Reading an antibody interface on a CopG family protein

A phenylalanine on one helix is the only aromatic residue in this binding site, which otherwise mixes leucines, polar and charged side chains, and a short loop. The target is a CopG family ribbon-helix-helix protein from an Acidobacteriota bacterium, and the binder is an antibody Fv. All structures and binding effects here are computed, and none is measured.

Target: MPGDQLRNRTVGSKMTESEYEQLVAVAERDGLTLGEWCREVLLAQASTTEGTKPIATEQTLLAEVMALRTILLNALFKLAQGAVLTTEELDRLIEQADGERFERAQERVAEVPTGGRS

Starting binder: VH: EVQLVESGGGLVQPGGSLRLSCAASEFISKYAPMSWVRQAPGKGLEWVSVIQGLGFREYADSVKGRFTISRDSSKNTLYLQMNSLRAEDTAVYYCARVGKYNALAYWGQGTLVTVSS VL: DIQMTQPPSPLFASVGDRVTITCRASQSISDYLAWYQQKPGKAPKLLIYKASNLQSGVPSRFSGSGSETEFTLTISSLQPDDFATYYCQQAYSTPWTFGQGTKVEIK

Modelled complex:
């Protein structure tokens, strides 16, 4: 490939001693120097720069959690009210929860505060 | 005492749409199941739809795909969106709070929907 | 769907009579049956839930019994206020279904 792809610029940030040690430990576990690790993480993050969109795996996991939550809570409240939950009703509850799971997940993401991360 | 007041009924042509509202006089838990039941003039009671406390919704076969039940807990209000209305949808529509054992414990006064050419 | 059948209307009775209204389900509904009273121009009112439990504020002359497929509503001594139409409803599973109604009229 072209030799004009030299890495000749530096990106830096000040860290506490504790923060620095944490990053070094992570880089070592990945078999990388701290600089290599930082470059990979920063470029990966830049590649995903459609804002704060969750990774597809995280979206799917949250959707499955939302389906489980819907099924469990609807079933528990129905039983607590003394109502019967027939197999036909349970099937419909599951189908509806599955069909709505991504919409429910999106609503949960929208509820997340936009404040800083600590 | 819970009071339920329906509104939004009226005269509509076949194929038209209406949205019914049911306002509660007291706070109703977002987990309380709510239902719509209708009664055609001179006829008996027909269950239309229920929304369970956590958003599970069910519909009578005669209205599936045309009617949508929903609620806005911040307004203490139940809705029924009715699309593609037919003459056989002509009825008084009651909202009801579902109580223990699925019994319809509290009913509104009803709102008349007339679907006529 | 579970069909609910009530006897044809009207049922004629006099004040003071013991009135029994029957309701049959096309399949077992355990004891998940409700009874409603409706007067002309008014909303239905819950009388009995879970076949035999009296709703709060309903006079004790009303009672319910039965299970599985056969149910009865009994008015022990009919009062003038009791001339109305009575519906049974299965509350076992959706779609919830009502009987056709039994109108109690003055003899």
């Amino acid at each position: 490939m072209p030799g004009d792809q030299l890495r000749n610029r530096t990106v830096g940030s000040k860290m506490t001693e504790s923060e620095y040690e944490q990053l070094v430990a992570v880089a070592e576990r990945d078999g990388l120097t701290l600089g290599e690790w930082c470059r990979e993480v920063l470029l990966a993050q830049a590649s995903t720069t459609e804002g704060t969109k969750p990774i597809a795996t995280e979206q799917t996991l949250l959707a499955e959690v939302m389906a489980l939550r819907t099924i469990l809570l609807n079933a528990l409240f129905k039983l607590a009210q003394g109502a019967v939950l027939t197999t036909e009703e349970l099937d419909r509850l599951i189908e509806q929860a599955d069909g709505e799971r991504f919409e429910r997940a999106q609503e949960r993401v929208a509820e997340v505060p936009t404040g800083g991360r600590s | 005492e819970v009071q339920l007041v329906e509104s939004g009924g009226g005269l509509v042509q076949p194929g038209g749409s209406l949205r019914l509202s049911c306002a509660a006089s007291e706070f109703i838990s977002k987990y309380a199941p709510m239902s719509w039941v209708r009664q055609a003039p001179g006829k008996g009671l027909e269950w239309v739809s229920v929304i369970q406390g956590l958003g599970f919704r069910e519909y009578a076969d005669s209205v599936k795909g045309r009617f949508t039940i929903s609620r806005d807990s911040s307004k203490n209000t139940l809705y029924l969106q009715m699309n593609s209305l037919r003459a056989e949808d002509t009825a008084v529509y009651y909202c009801a709070r579902v109580g223990k054992y699925n019994a319809l414990a509290y009913w509104g006064q009803g709102t008349l929907v007339t679907v006529s050419s | 769907d579970i069909q609910m059948t009530q006897p044809p209307s009207p049922l004629f009775a006099s004040v003071g009579d013991r009135v029994t209204i029957t309701c049959r389900a096309s399949q077992s509904i355990s004891d998940y049956l409700a009874w409603y009273q409706q007067k002309p121009g008014k909303a239905p009112k819950l009388l009995i839930y879970k076949a035999s439990n009296l709703q709060s504020g309903v006079p004790s002359r009303f009672s319910g019994s039965g299970s599985e497929t056969e149910f009865t509503l009994t008015i022990s001594s009919l009062q003038p206020d009791d001339f109305a139409t009575y519906y049974c409803q299965q509350a076992y599973s959706t779609p919830w279904t009502f009987g056709q109604g039994t109108k109690v009229e003055i003899k």

Numbering runs sequentially along each chain. Binder residues carry VH or VL; unmarked residues, such as that phenylalanine, Phe77, are the target's. Each step mutates the baseline, the best design so far.

1. VH Phe56Ala, VH Arg57Gln and VL Ser93Arg come together. In CDR-H2, VH Phe56 rests against Arg92, Leu93 and Gln96, and VH Arg57 forms a salt bridge with Glu100; VL Ser93 grazes Thr86 and Glu89. Where does the variant land relative to the baseline? Far below it in the prediction, with no reliable binding pose. Losing both a ring and a charge pair may be too much.

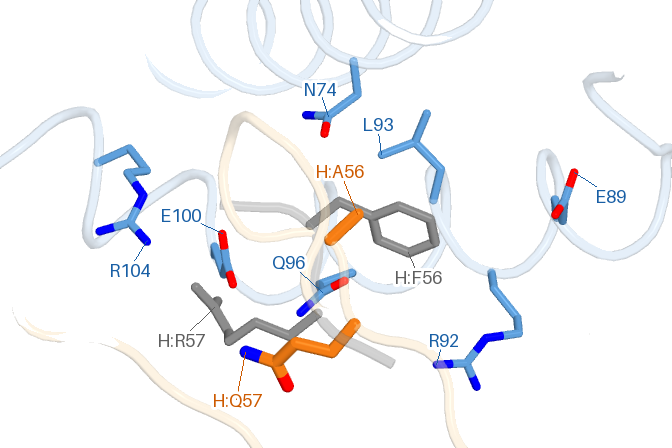
VH Phe56Ala and VH Arg57Gln near Arg92, Leu93, Gln96 and Glu100, with old side chains gray, new ones orange and target residues blue. In every panel, a dashed line is a polar contact in that particular model; some don't hold up in repeat predictions, and the text doesn't count them.

2. Take VH Asn102Leu, VL Tyr32Gln and VL Ser93Arg. VH Asn102 and VL Ser93 make only glancing contacts, while VL Tyr32 covers the Gly82 to Val84 loop. Does predicted binding improve? No, it is roughly neutral. VH Leu102 meets Gln81, VL Gln32 hydrogen-bonds to the backbone of Gln81 and Gly82, and VL Arg93 lies against Val84 and Thr86. Contacts lost elsewhere, with Phe77 and Asn74, may offset these gains.

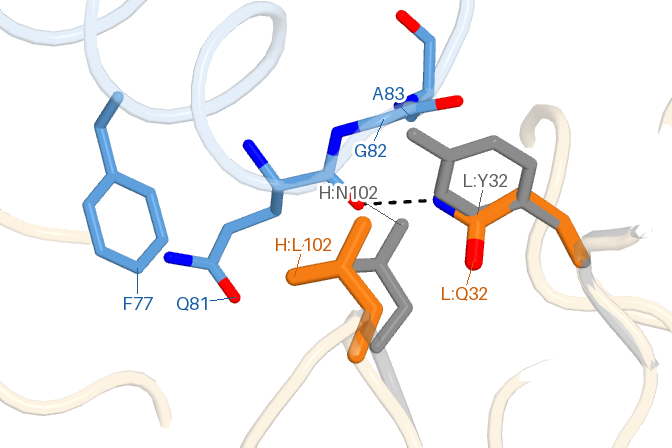
VL Tyr32Gln and VH Asn102Leu near Gln81, Gly82 and Ala83, with the old binder laid onto the new pose.

3. Suppose VH Phe56Thr alone replaces the ring that lies against Arg92, Leu93 and Gln96. What happens to binding? It is predicted to weaken, and no dependable pose emerges. Threonine is probably too short and polar to cover Leu93 and the hydrocarbon stems of its neighbors.

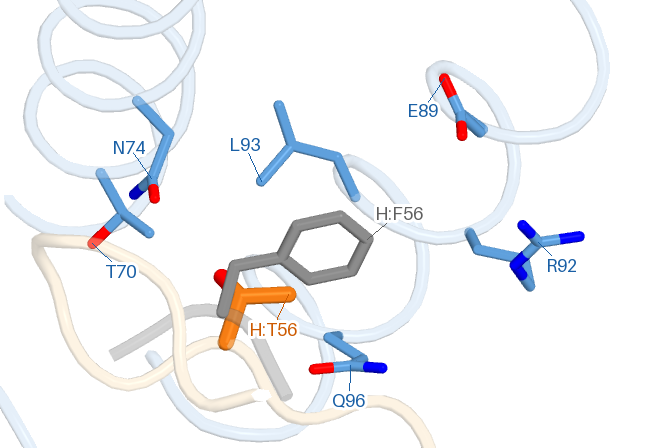
VH Phe56Thr near Arg92, Leu93 and Gln96.

4. Consider VH Gln52Pro, VH Tyr101Phe and VL Ser93Lys. VH Gln52 brushes Asn74 and Lys78, VH Tyr101 bonds backbone to backbone with Gln81 and touches Gly82, and VL Ser93 makes little contact. True or false: these boost affinity. False; predicted affinity falls sharply, and the pose is uncertain. Proline could distort CDR-H2, though no mutation is tested alone.

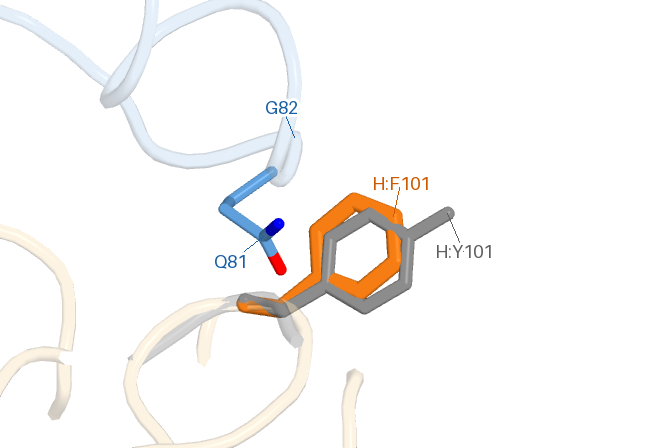
VH Tyr101Phe near Gln81 and Gly82, with the variant laid onto the earlier pose.

5. VH Leu54Gln changes a residue that nestles against Leu73, Asn74 and Phe77 and makes a backbone hydrogen bond with Asn74. Where does this variant land? Above the baseline in the prediction, so it takes over. Glutamine keeps the Leu73 contact and the hydrogen bond but leaves Phe77. Meanwhile VH Gln52 bonds to Lys78, VH Phe56 reaches Glu89, and VL Thr94 loses its bonds to Glu89. These mixed changes do not clearly explain the gain.

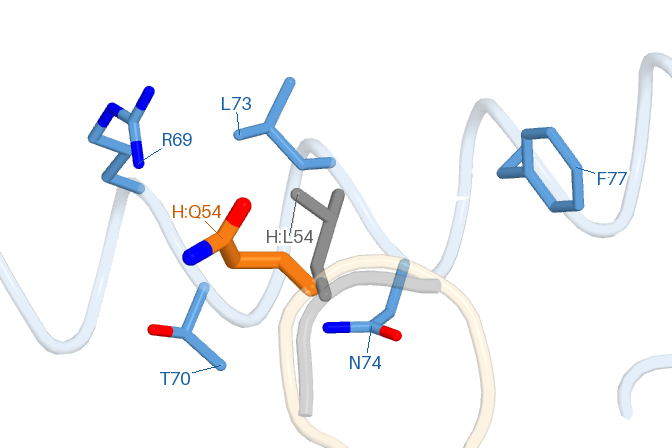
VH Leu54Gln near Leu73, Asn74 and Phe77.

6. VH Tyr31Trp, VH Phe56Glu and VH Tyr101Asp replace the rings touching Phe77, the Leu93 patch and Gly82, respectively. Does predicted binding improve? No, it becomes much worse, with no credible pose. One plausible cause is the cost of burying a carboxylate against Leu93, close to the acidic Glu89.

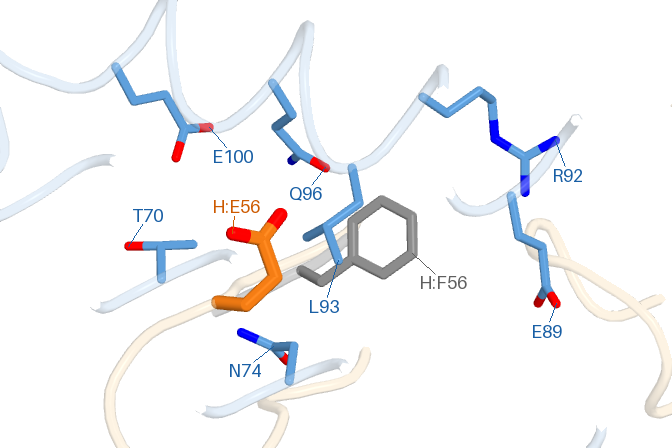
VH Phe56Glu near Glu89, Arg92, Leu93 and Gln96.

7. Suppose we introduce VH Ala32Tyr and VH Lys100Arg, where the alanine has no consistent contact and the lysine just skims Gln81. What happens? Probably little change in computed binding, so the baseline stays. VH Tyr32 reaches Phe77 and VH Gln54 bonds to Arg69, but VH Gln52 lets go of Lys78, perhaps an even trade. VH Arg100 remains peripheral.

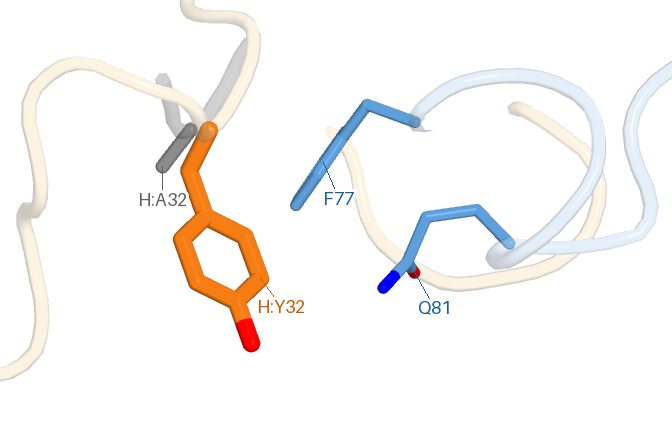
VH Ala32Tyr near Phe77 and Gln81.

8. VH Lys100Glu reverses the charge of that CDR-H3 residue beside Gln81. True or false: affinity rises. False; predicted affinity stays level. Glutamate only skims Gln81 too, so charge probably matters little at this edge of the interface.

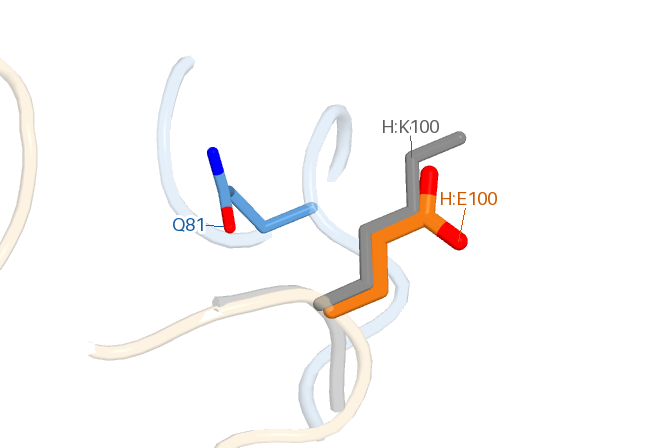
VH Lys100Glu beside Gln81.

9. VH Tyr31Phe removes a hydroxyl from the ring touching Phe77, and VH Phe56Arg puts a cation in place of the ring on the Leu93 patch. Where does the pair land? Far below the baseline in the prediction, without a trustworthy pose. The arginine is the likelier cause, since it brings positive charge close to Arg92.

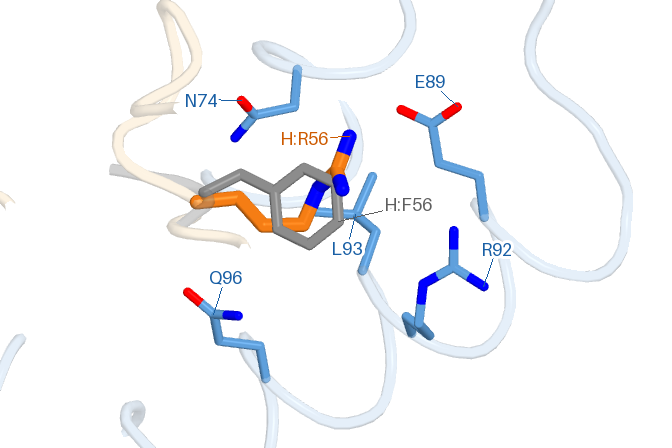
VH Phe56Arg near Glu89, Arg92 and Leu93, with the variant laid onto the earlier pose.

10. VH Tyr31Lys and VH Phe56Pro alter the same rings, which cover Phe77 and the Leu93 patch. Does binding improve? No, it is predicted to be much worse, and the binder finds no settled position. Both aromatic surfaces are gone, and proline may also strain the loop.

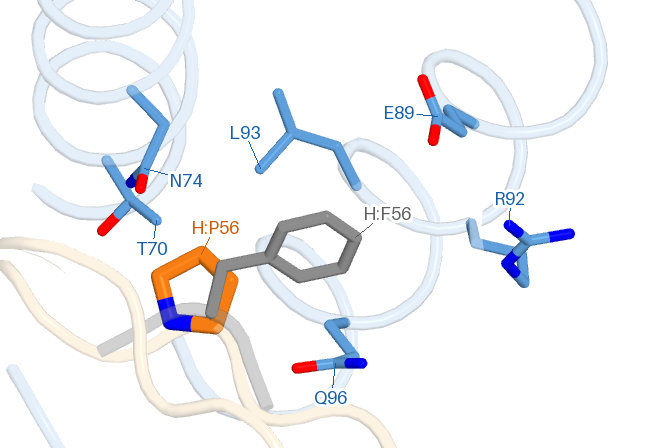
VH Phe56Pro near Glu89, Arg92, Leu93 and Gln96.

11. Suppose we combine VH Tyr31Asp, VH Glu58Gln and VL Tyr32Gln. The old residues touch Phe77, form a salt bridge with Arg92, and cover the Gly82 loop, respectively. What happens to binding? It is expected to weaken. VH Asp31 still touches Phe77, but VH Gln58 offers Arg92 only a hydrogen bond, and VL Gln32 retains just Val84. The lost charge pair and thinner loop coverage may both contribute.

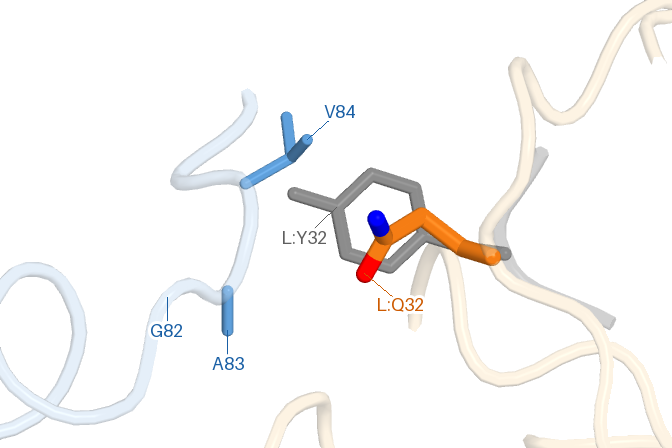
VL Tyr32Gln near Gly82, Ala83 and Val84.

12. VH Pro33Phe changes a CDR-H1 residue that hardly reaches Gln81, and VH Phe56Trp enlarges the ring on Glu89, Arg92, Leu93 and Gln96. True or false: affinity rises. True, predicted affinity goes up, and the pair enters the baseline. VH Phe33 lies against Phe77, Lys78 and Gln81, while VH Trp56 spans Asn74, Lys78, Leu85, Glu89 and Leu93. The larger rings probably fill space along and between the target's helices, though their shares of the gain are unknown.

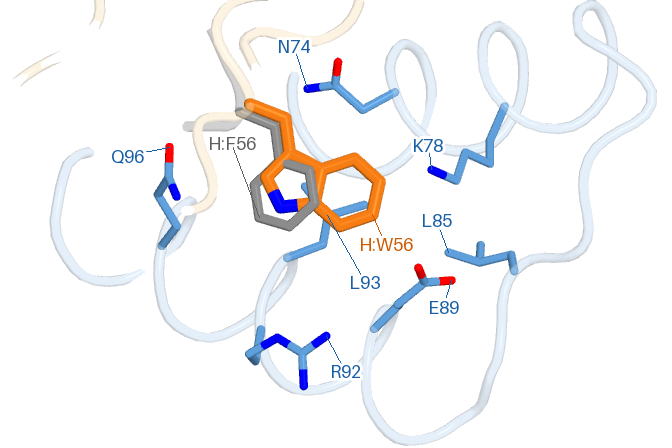
VH Phe56Trp among Asn74, Lys78, Leu85, Glu89 and Leu93.

13. VH Phe33Pro reverts the residue on Phe77, Lys78 and Gln81, and VH Trp56Tyr shrinks the ring stretching from Asn74 to Leu93. Where does the variant land? Far below the baseline, by prediction. Proline makes no lasting contact, and tyrosine touches Asn74, Leu93 and Gln96 but misses Lys78, Leu85 and Glu89. Reduced packing at both positions is the likely reason.

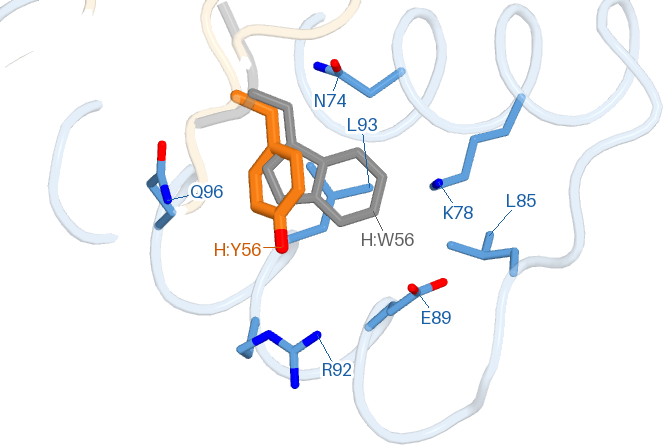
VH Trp56Tyr among Asn74, Lys78, Leu85, Leu93 and Gln96.

14. Take VH Phe33Leu, VL Ser93Thr and VL Thr94Asp. VH Phe33 covers Phe77, Lys78 and Gln81; in CDR-L3, VL Ser93 now touches Thr86 and Glu89, and VL Thr94 hydrogen-bonds to Glu89 and Arg92. Does predicted binding improve? No, it is much worse. Leucine loses touch with the target, and VH Gln54 comes off Leu73 and Asn74. VL Thr93 bonds to Glu89 and VL Asp94 pairs with Arg92, but the aspartate also sits near Glu89's like charge. Lost packing and repulsion plausibly outweigh the new bonds.

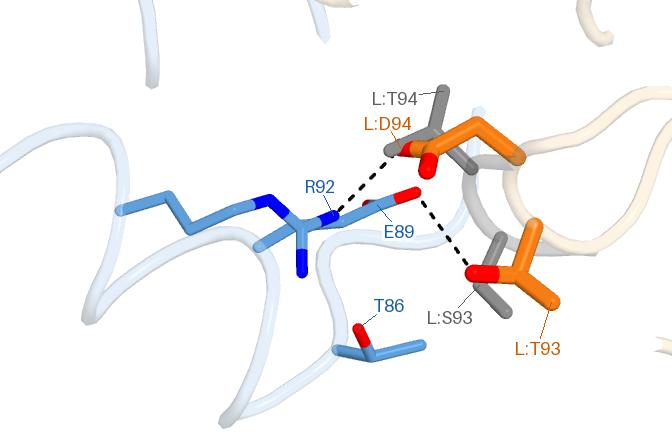
VL Thr94Asp and VL Ser93Thr near Thr86, Glu89 and Arg92.

15. Suppose VH Trp56Thr and VL Thr94Arg replace the ring over Leu85 and Leu93 and the hydrogen-bond partner of Glu89 and Arg92. What happens? Binding is predicted to weaken greatly, with no convincing pose. Threonine at VH 56 already fared poorly alone, and the arginine may additionally repel Arg92.

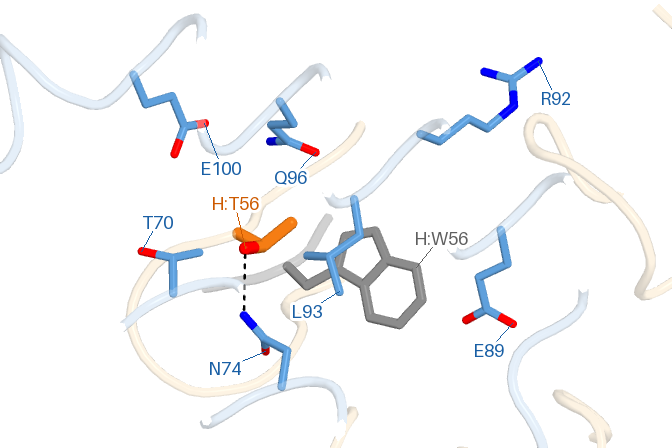
VH Trp56Thr near Asn74, Glu89, Arg92 and Leu93.

16. Consider VH Gln52Tyr, VH Gln54Val and VH Asn102Gln. The old residues hydrogen-bond to Lys78, engage Leu73 and Asn74, and graze Lys78 and Ala83, respectively. True or false: affinity rises. True in the prediction, and all three are kept. VH Tyr52 lies against Lys78, VH Val54 touches both Leu73 and Phe77, and VH Gln102 meets Ala83. VH Gly53 adds a backbone hydrogen bond with Asn74, while VH Gly99 loses one with Gln81. A closer fit along the helix may explain the gain, but no single mutation can be credited.

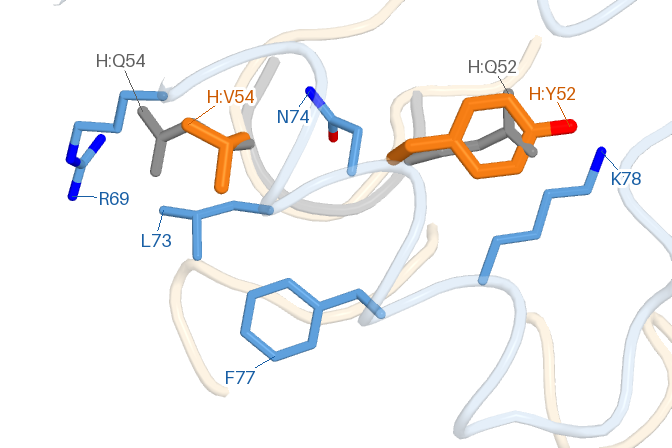
VH Gln54Val and VH Gln52Tyr near Leu73, Asn74, Phe77 and Lys78.

The design from step 16 is the best overall, predicted to bind far better than the start and with a confidently modelled interface. It carries VH Pro33Phe, Gln52Tyr, Leu54Val, Phe56Trp and Asn102Gln, with VL unchanged.

Final binder: VH: EVQLVESGGGLVQPGGSLRLSCAASEFISKYAFMSWVRQAPGKGLEWVSVIYGVGWREYADSVKGRFTISRDSSKNTLYLQMNSLRAEDTAVYYCARVGKYQALAYWGQGTLVTVSS VL: DIQMTQPPSPLFASVGDRVTITCRASQSISDYLAWYQQKPGKAPKLLIYKASNLQSGVPSRFSGSGSETEFTLTISSLQPDDFATYYCQQAYSTPWTFGQGTKVEIK

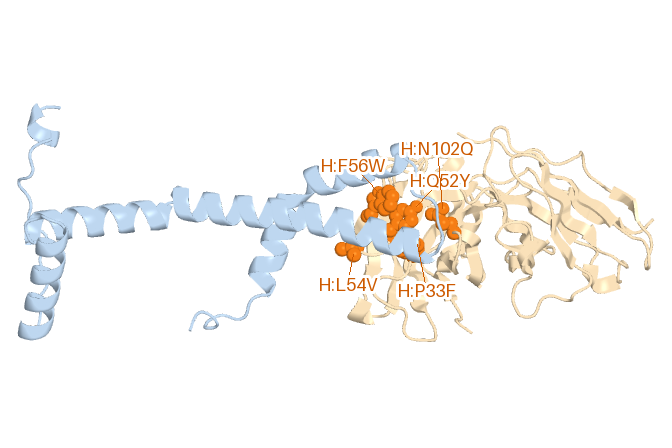
The whole final complex, with the target pale blue, the binder pale orange and side chains that differ from the start as orange spheres.

What does this target want? The predictions favor a large aromatic at VH 56, with tryptophan covering Leu85 and Leu93, together with phenylalanine at VH 33 against Phe77, Lys78 and Gln81. The best design surrounds these with tyrosines at VH 31 and VH 52 and a compact valine at VH 54, while CDR-H2 makes backbone hydrogen bonds with Asn74. It also keeps VH Arg57 paired with Glu100, VH Glu58 paired with Arg92, and the tyrosines at VH 101, VL 32 and VL 92 against the Gly82 to Thr86 loop.

The predictions disfavor small, charged or proline residues at VH 56, smaller residues at VH 33, and either charge at VL 94, where neutral threonine faces both Glu89 and Arg92. Most of these warnings come from combined mutations, so they are less certain than the result for VH Phe56Thr alone. Changing the charge at VH 100 offers no predicted benefit.